Antibody Fv design against an HTH HARE-type domain protein

The target is an HTH HARE-type domain-containing protein from Acidimicrobiales, possibly one domain of it, whose residues carry no prefix: MEPMPIRGLLLRRAVLGVLLRERGSMTVAEVVSELHARGVTTSAATHKPPNAVVADLLGYQVRIGRVVRIRRGVYSAMPAAFSRTTKWRCLHWQDGLPTSHEF

The starting Fv has heavy (H:) and light (L:) chains, each numbered sequentially: VH: QVHLVQSGSELKKPGASVKVSCKASGYGSTPLFIKWVRQAPGQGLEWMGWINIGAGIPAYAQGFTGRFVFSLDTSVDTAFLEISSLKTEDTGIYYCATTPANDDGDFIDYQFILAVWGRGTLVTVSS VL: QSVLTQPPSASGTPGQSVNISCSGSSSNIGVFGVYWYQQLPGTAPKLLIYRNDERPSGVPDRFSGSKSDTSASLAISGLRSEDEADYYCATVDLNTLASLFGGGTKLTVL

A model of the two together, with the target as the first chain:
Amino acid sequence: MEPMPIRGLLLRRAVLGVLLRERGSMTVAEVVSELHARGVTTSAATHKPPNAVVADLLGYQVRIGRVVRIRRGVYSAMPAAFSRTTKWRCLHWQDGLPTSHEF
Amino acid sequence: QVHLVQSGSELKKPGASVKVSCKASGYGSTPLFIKWVRQAPGQGLEWMGWINIGAGIPAYAQGFTGRFVFSLDTSVDTAFLEISSLKTEDTGIYYCATTPANDDGDFIDYQFILAVWGRGTLVTVSS
Amino acid sequence: QSVLTQPPSASGTPGQSVNISCSGSSSNIGVFGVYWYQQLPGTAPKLLIYRNDERPSGVPDRFSGSKSDTSASLAISGLRSEDEADYYCATVDLNTLASLFGGGTKLTVL
């Protein structure tokens, strides 16, 4: 079964949602593994492997303060930096996926 | 070479509001975060949180999620702390601080280290 | 426990050495290290030590820092009267991702 490629706002919400559900920190590889377990992956349009796409996304989130880099390659969400609405959208990111019955 | 200039002392009554300013000036790298620290009379330092300058995203420490608002006016390089419904226990000195961003350093340091401090704004709340 | 503990006071005579302790945990000091701030009377704090033992430009080398997994120490050698100040250790709480300050140590130079 091949994971569905996602990108843009949906990918950002998925990555942040995965971190927000985790009570501790996660490696980039652990985030990618959780995405794959949920049937999604990063888009191939960038010609980068999923780990590189997720790492770049997390680096930007660190710059704006929504994510803390605990150490190189290890990240935690900063829940205090999410509005109630943004946090809800990230935690419910799977609501934006098509269902198998839509085919 | 970043300097932080804070607004002057404030004398307020309980129930009023106050808005403290923190203007960044000087040459060098633009700060990524403005951090706020409170010091009650005769007491130690207390972390209040920060605001990200680029995105304007605040993060408040526990205990500061209600009456305290961080904001920015980037047209004049100024951060603000607003305290509403003032209580006598809000009396203290309010510091802003920052760490200039200037290379590939560990972002945990830039988010939490207080390298450059303002002189503080004394807020006195008495009836 | 999300508390950094410092002795409330310390003292020494000019020319002596003093150590100021800071007790935390492996989940704060052990992960994030420690920072030290000096607050001279009537002034804003200033950064004295970062990343456990690094000194910013302008801080004399008679100030030095060290840490273990759960604690830290600020050492001041060759004490001078201008070292009389409050000293705060700081770290980050792993659970809240907020800064933690110690209660401060008032150093008196006799």

Nothing here is measured: the structures are predicted, and each swap's effect is inferred from how a model rates the interface.

The first mutant combines H:F107→D and H:Q111→N, and the model finds it far less likely to bind than the starting design, our initial reference. Both positions are in CDR-H3, where H:F107 rests against V62 and H:Q111 grazes V62, G65, V67 and V68. The mutant has no reliable placement on the target, and neither swap can be singled out.

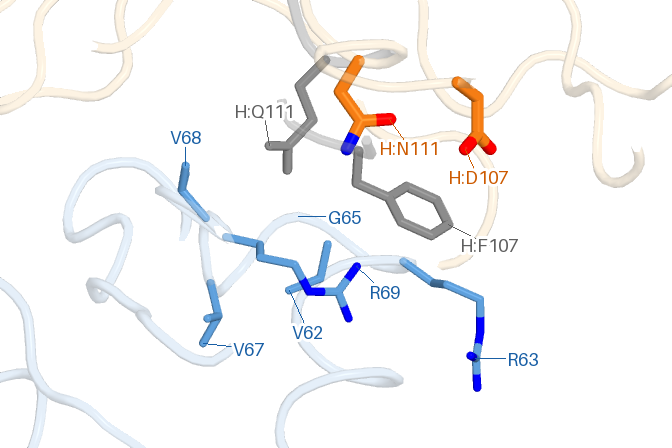
H:F107→D and H:Q111→N overlaid on the reference pose, with old side chains gray, new ones orange and target residues, including V62, V67 and V68, blue. Only one of the repeated predictions is pictured each time, with dashes for its possible hydrogen bonds; the text counts only contacts that most of the models share.

H:Q111→V on its own also makes predicted binding far less likely. The light contacts of glutamine give way to an uncertain pose. Valine is shorter and has no amide, so reach or hydrogen bonding may matter more here than those contacts suggest.

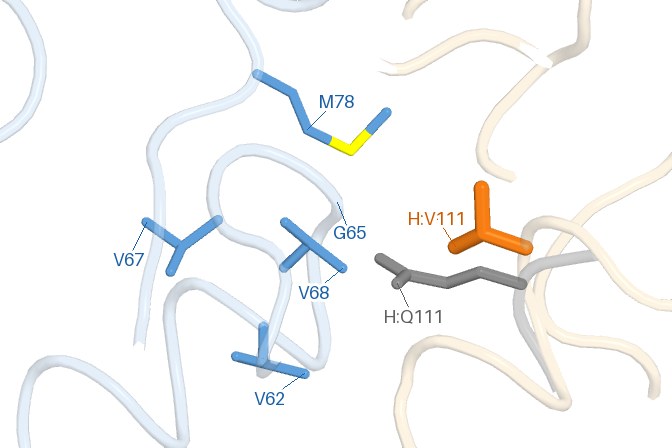
H:Q111→V beside target residues V62, G65, V67 and V68.

With H:G54→E, in CDR-H2, the design is far more likely to bind, by the model. Glycine makes no steady contact, whereas glutamate hydrogen-bonds to Y60 and forms a salt bridge with R63. A carboxylate suits this helical patch, with its hydroxyl and positive charge, and probably outweighs the loss of packing between H:I57 and I64. This mutant becomes the reference.

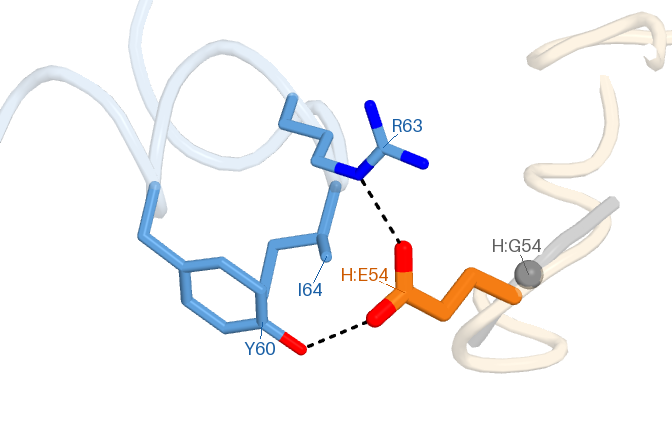
H:G54→E with target residues Y60, R63 and I64.

Pairing H:I108→T with L:F32→Y sharply lowers the modelled chance of binding. In the reference, H:I108 of CDR-H3 brushes V68 and R69, and L:F32 of CDR-L1 lies against I70. The mutant cannot be placed with confidence. Both swaps bring a hydroxyl toward a partly hydrophobic strand, and either could be responsible.

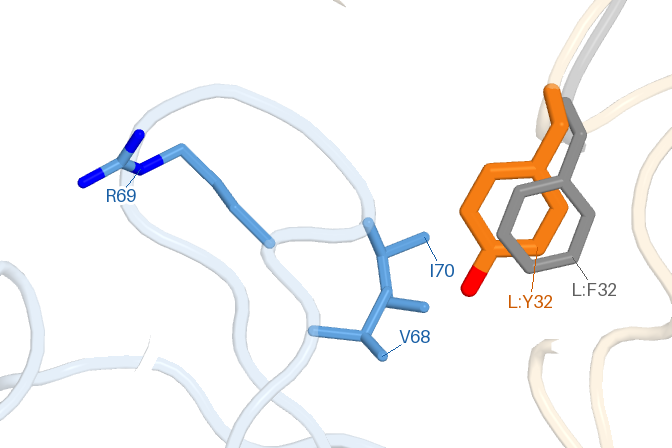
L:F32→Y overlaid on the reference pose, near target residues V68, R69 and I70.

H:F33→W, in CDR-H1, is less likely to bind according to the model. Phenylalanine covers I64 and G65, while tryptophan keeps G65 but trades I64 for R63. The hydrogen bond from H:E54 to Y60 also disappears, suggesting that the larger ring disturbs the neighboring fit.

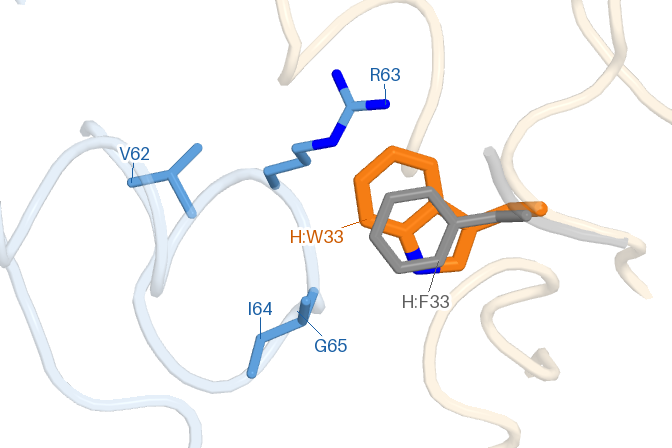
H:F33→W among target residues V62, R63, I64 and G65.

For H:E54→K together with L:L94→R, the model judges binding much less likely. No dependable pose remains to replace the bonds from H:E54 to Y60 and R63, or the glancing contact of L:L94, in CDR-L3, with I70. Lysine would face R63 with a like charge, a plausible penalty, though the light-chain swap may also contribute.

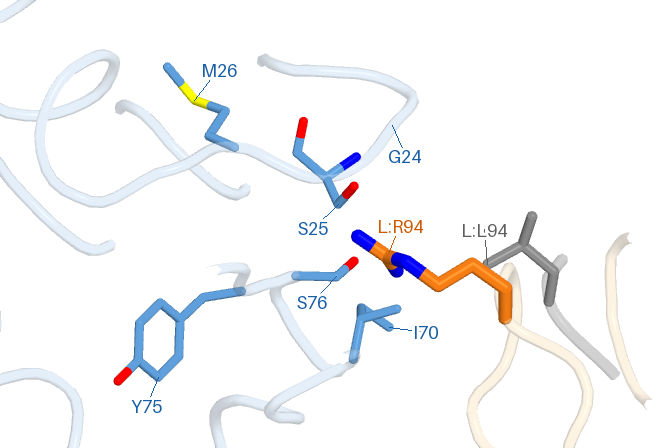
L:L94→R overlaid on the reference pose, with target residues including M26, I70 and Y75.

H:N52→L leaves the Fv far less likely to bind in the prediction. This CDR-H2 asparagine hydrogen-bonds to the backbone of R63 and sits against I64, and with leucine the pose is unresolved. Leucine is similar in size but cannot make that bond, which points to a need for the polar amide.

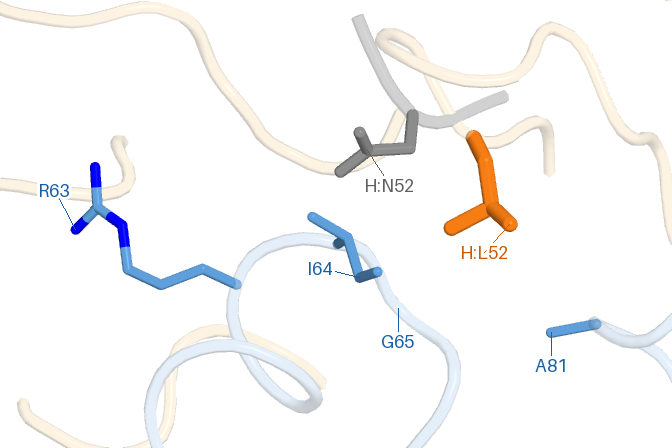
H:N52→L next to target residues R63, I64 and G65.

The model rates H:E54→Y as less likely to bind than the reference. Tyrosine leans on Y60 and I64 in place of the hydrogen bond and salt bridge. Elsewhere H:I57 regains I64 and H:F112 meets M78, while H:F33 loses I64. The new packing apparently does not make up for the charge pairing with R63.

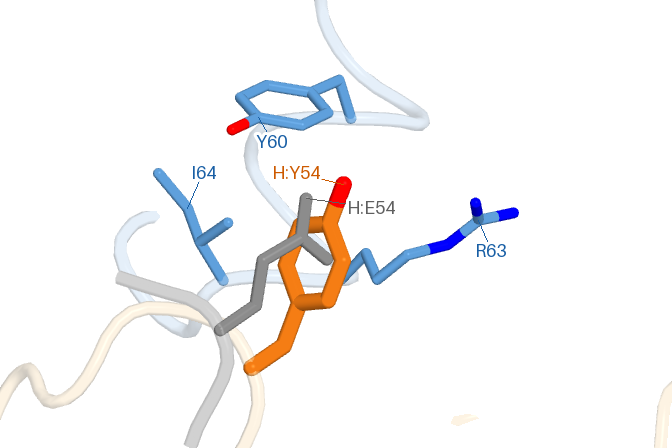
H:E54→Y with target residues Y60, R63 and I64.

Swapping H:I57→T alongside L:F32→V makes binding much less likely, by the model. H:I57, in CDR-H2, lies against R66 and A81, but threonine only skims I64. Valine at L:32 keeps no steady contact where the ring reached I70. Both smaller side chains give up packing, so their shares of the loss are unknown.

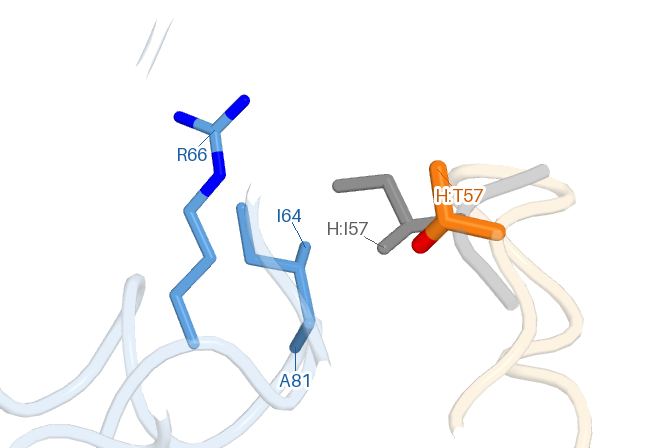
H:I57→T near target residues I64, R66 and A81.

L:L94→K brings a large drop in the predicted likelihood of binding. Leucine only just reaches I70, yet the lysine mutant has no trustworthy pose. So small a contact does not explain the result, although positive charge may be unwelcome near this arginine-rich surface. It also means that the earlier loss with L:L94→R cannot be assigned to H:E54→K alone.

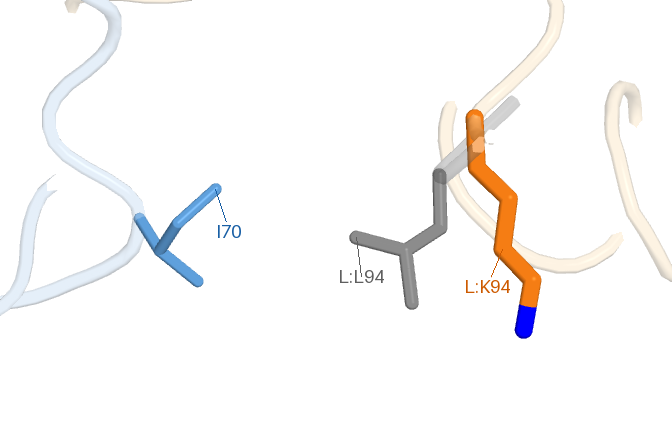
L:L94→K beside target residue I70.

A mutant carrying H:W50→Q and H:A59→K is, to the model, far less likely to bind. In CDR-H2, H:W50 spans G65 and M78, and H:A59 nestles against A80 and A81. After the swaps the complex is too uncertain to read. Losing the broad ring, crowding the alanines with a long charged side chain, or both could account for this.

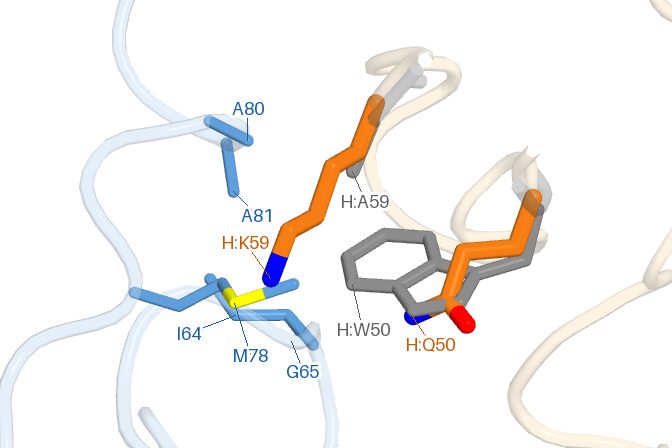
H:W50→Q and H:A59→K overlaid on the reference pose, around target residues G65, M78, A80 and A81.

H:F107→T with L:S99→L comes out more likely to bind in the model. Threonine gives up the contact with V62 and lightly touches R69, while L:99, in CDR-L3, has no steady target contact before or after. H:D106 gains a salt bridge with R69, and H:F112 loses V68. A shift in CDR-H3 may be the benefit, but neither swap is tested alone. Both carry forward into the new reference.

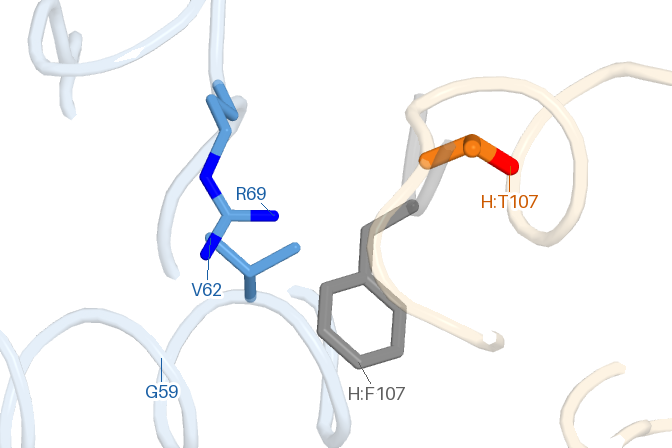
H:F107→T with target residues G59, V62 and R69.

Adding H:P58→T and H:N102→T raises the modelled likelihood of binding. H:58, in CDR-H2, grazes A80 and A81 either way, and H:102, in CDR-H3, still makes no steady contact. Around them, H:W50 gains A81, H:I57 gains I64 and H:I108 moves from V68 to R69. L:L97 loses V68, and the H:D106 salt bridge goes. The effect seems indirect, perhaps through loop shape, and the reference takes on both swaps.

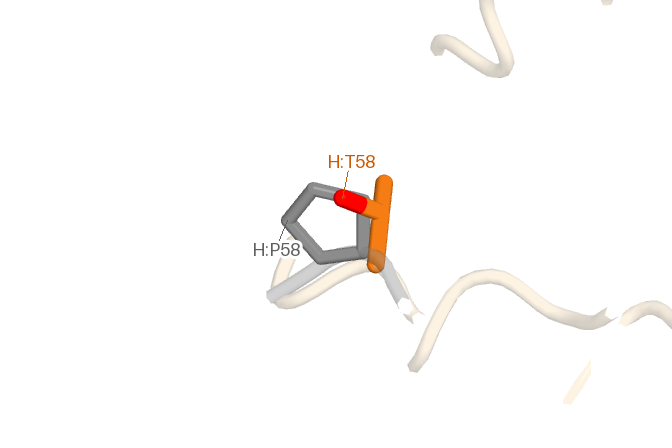
H:P58→T, with no target residue close enough to be drawn.

The combination of H:F33→Y and H:Q111→L is predicted to be less likely to bind. Tyrosine keeps G65, loses its packing on I64 and hydrogen-bonds to the backbone of V62, R63 and G65. H:Q111 bonds to the backbone of V62 and V67 in this reference, whereas leucine merely brushes V68 and M78. The H:D106 salt bridge returns and H:I108 shifts from R71 to V68, while H:L32 loses R63 and H:F112 loses V68. New hydrogen bonds evidently do not guarantee a gain. The loss fits the earlier swaps at both positions, so either may be the cause.

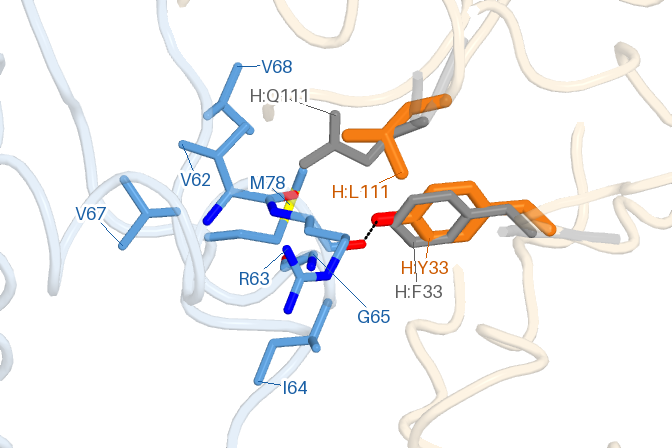
H:F33→Y and H:Q111→L with target residues including V62, R63, G65 and V67.

With H:A55→S and H:D109→E, the design is about as likely to bind as before, by the model. Serine sits against I64 as alanine does in CDR-H2, and neither acid at H:109, in CDR-H3, steadily contacts the target. L:L94 gains packing on I70, while H:L32 loses R63 and H:I108 loses R69 and R71. These conservative swaps seem to be tolerated as a pair, and the reference is unchanged.

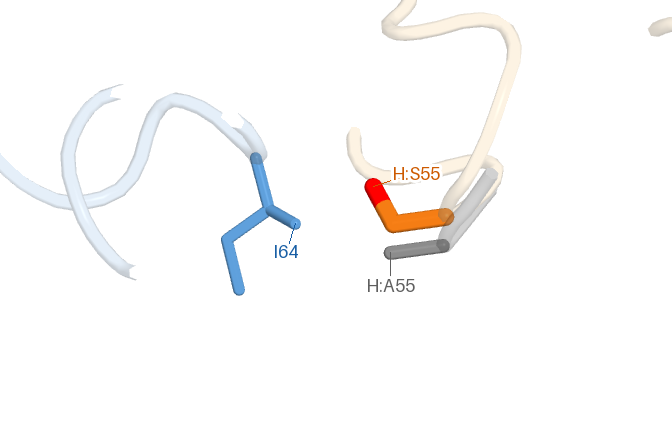
H:A55→S against target residue I64.

The best design overall carries H:G54→E, H:P58→T, H:N102→T, H:F107→T and L:S99→L. The model places it confidently and finds it far more likely to bind than the start.

Its sequence is: VH: QVHLVQSGSELKKPGASVKVSCKASGYGSTPLFIKWVRQAPGQGLEWMGWINIEAGITAYAQGFTGRFVFSLDTSVDTAFLEISSLKTEDTGIYYCATTPATDDGDTIDYQFILAVWGRGTLVTVSS VL: QSVLTQPPSASGTPGQSVNISCSGSSSNIGVFGVYWYQQLPGTAPKLLIYRNDERPSGVPDRFSGSKSDTSASLAISGLRSEDEADYYCATVDLNTLALLFGGGTKLTVL

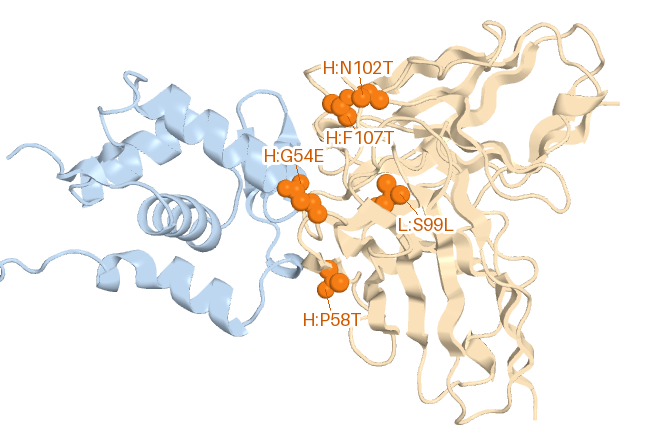
The final complex, with the target pale blue, the binder pale orange and side chains that differ from the start shown as orange spheres.

The predictions favor a binder that grips the end of the target's Y60–I64 helix and the loop and strand after it. The clearest preferences are for glutamate at H:54, facing Y60 and R63, and for amides that reach the backbone: H:N52 at R63, and H:Q111 at V62 and V67. Over I64 and G65, H:F33 does better than tryptophan.

Around this core, the model favors keeping hydrophobic side chains: H:W50 on M78, H:I57 on I64 and A81, H:I108 along R69 and R71, L:F32 on I70, and a small H:A59 against A80 and A81. The evidence for these comes only from paired swaps, as does that for the threonines at H:58, H:102 and H:107 and the leucine at L:99. The predictions argue against replacing the amides with aliphatic side chains, shrinking the hydrophobic contacts, and adding positive charge, most clearly at L:94.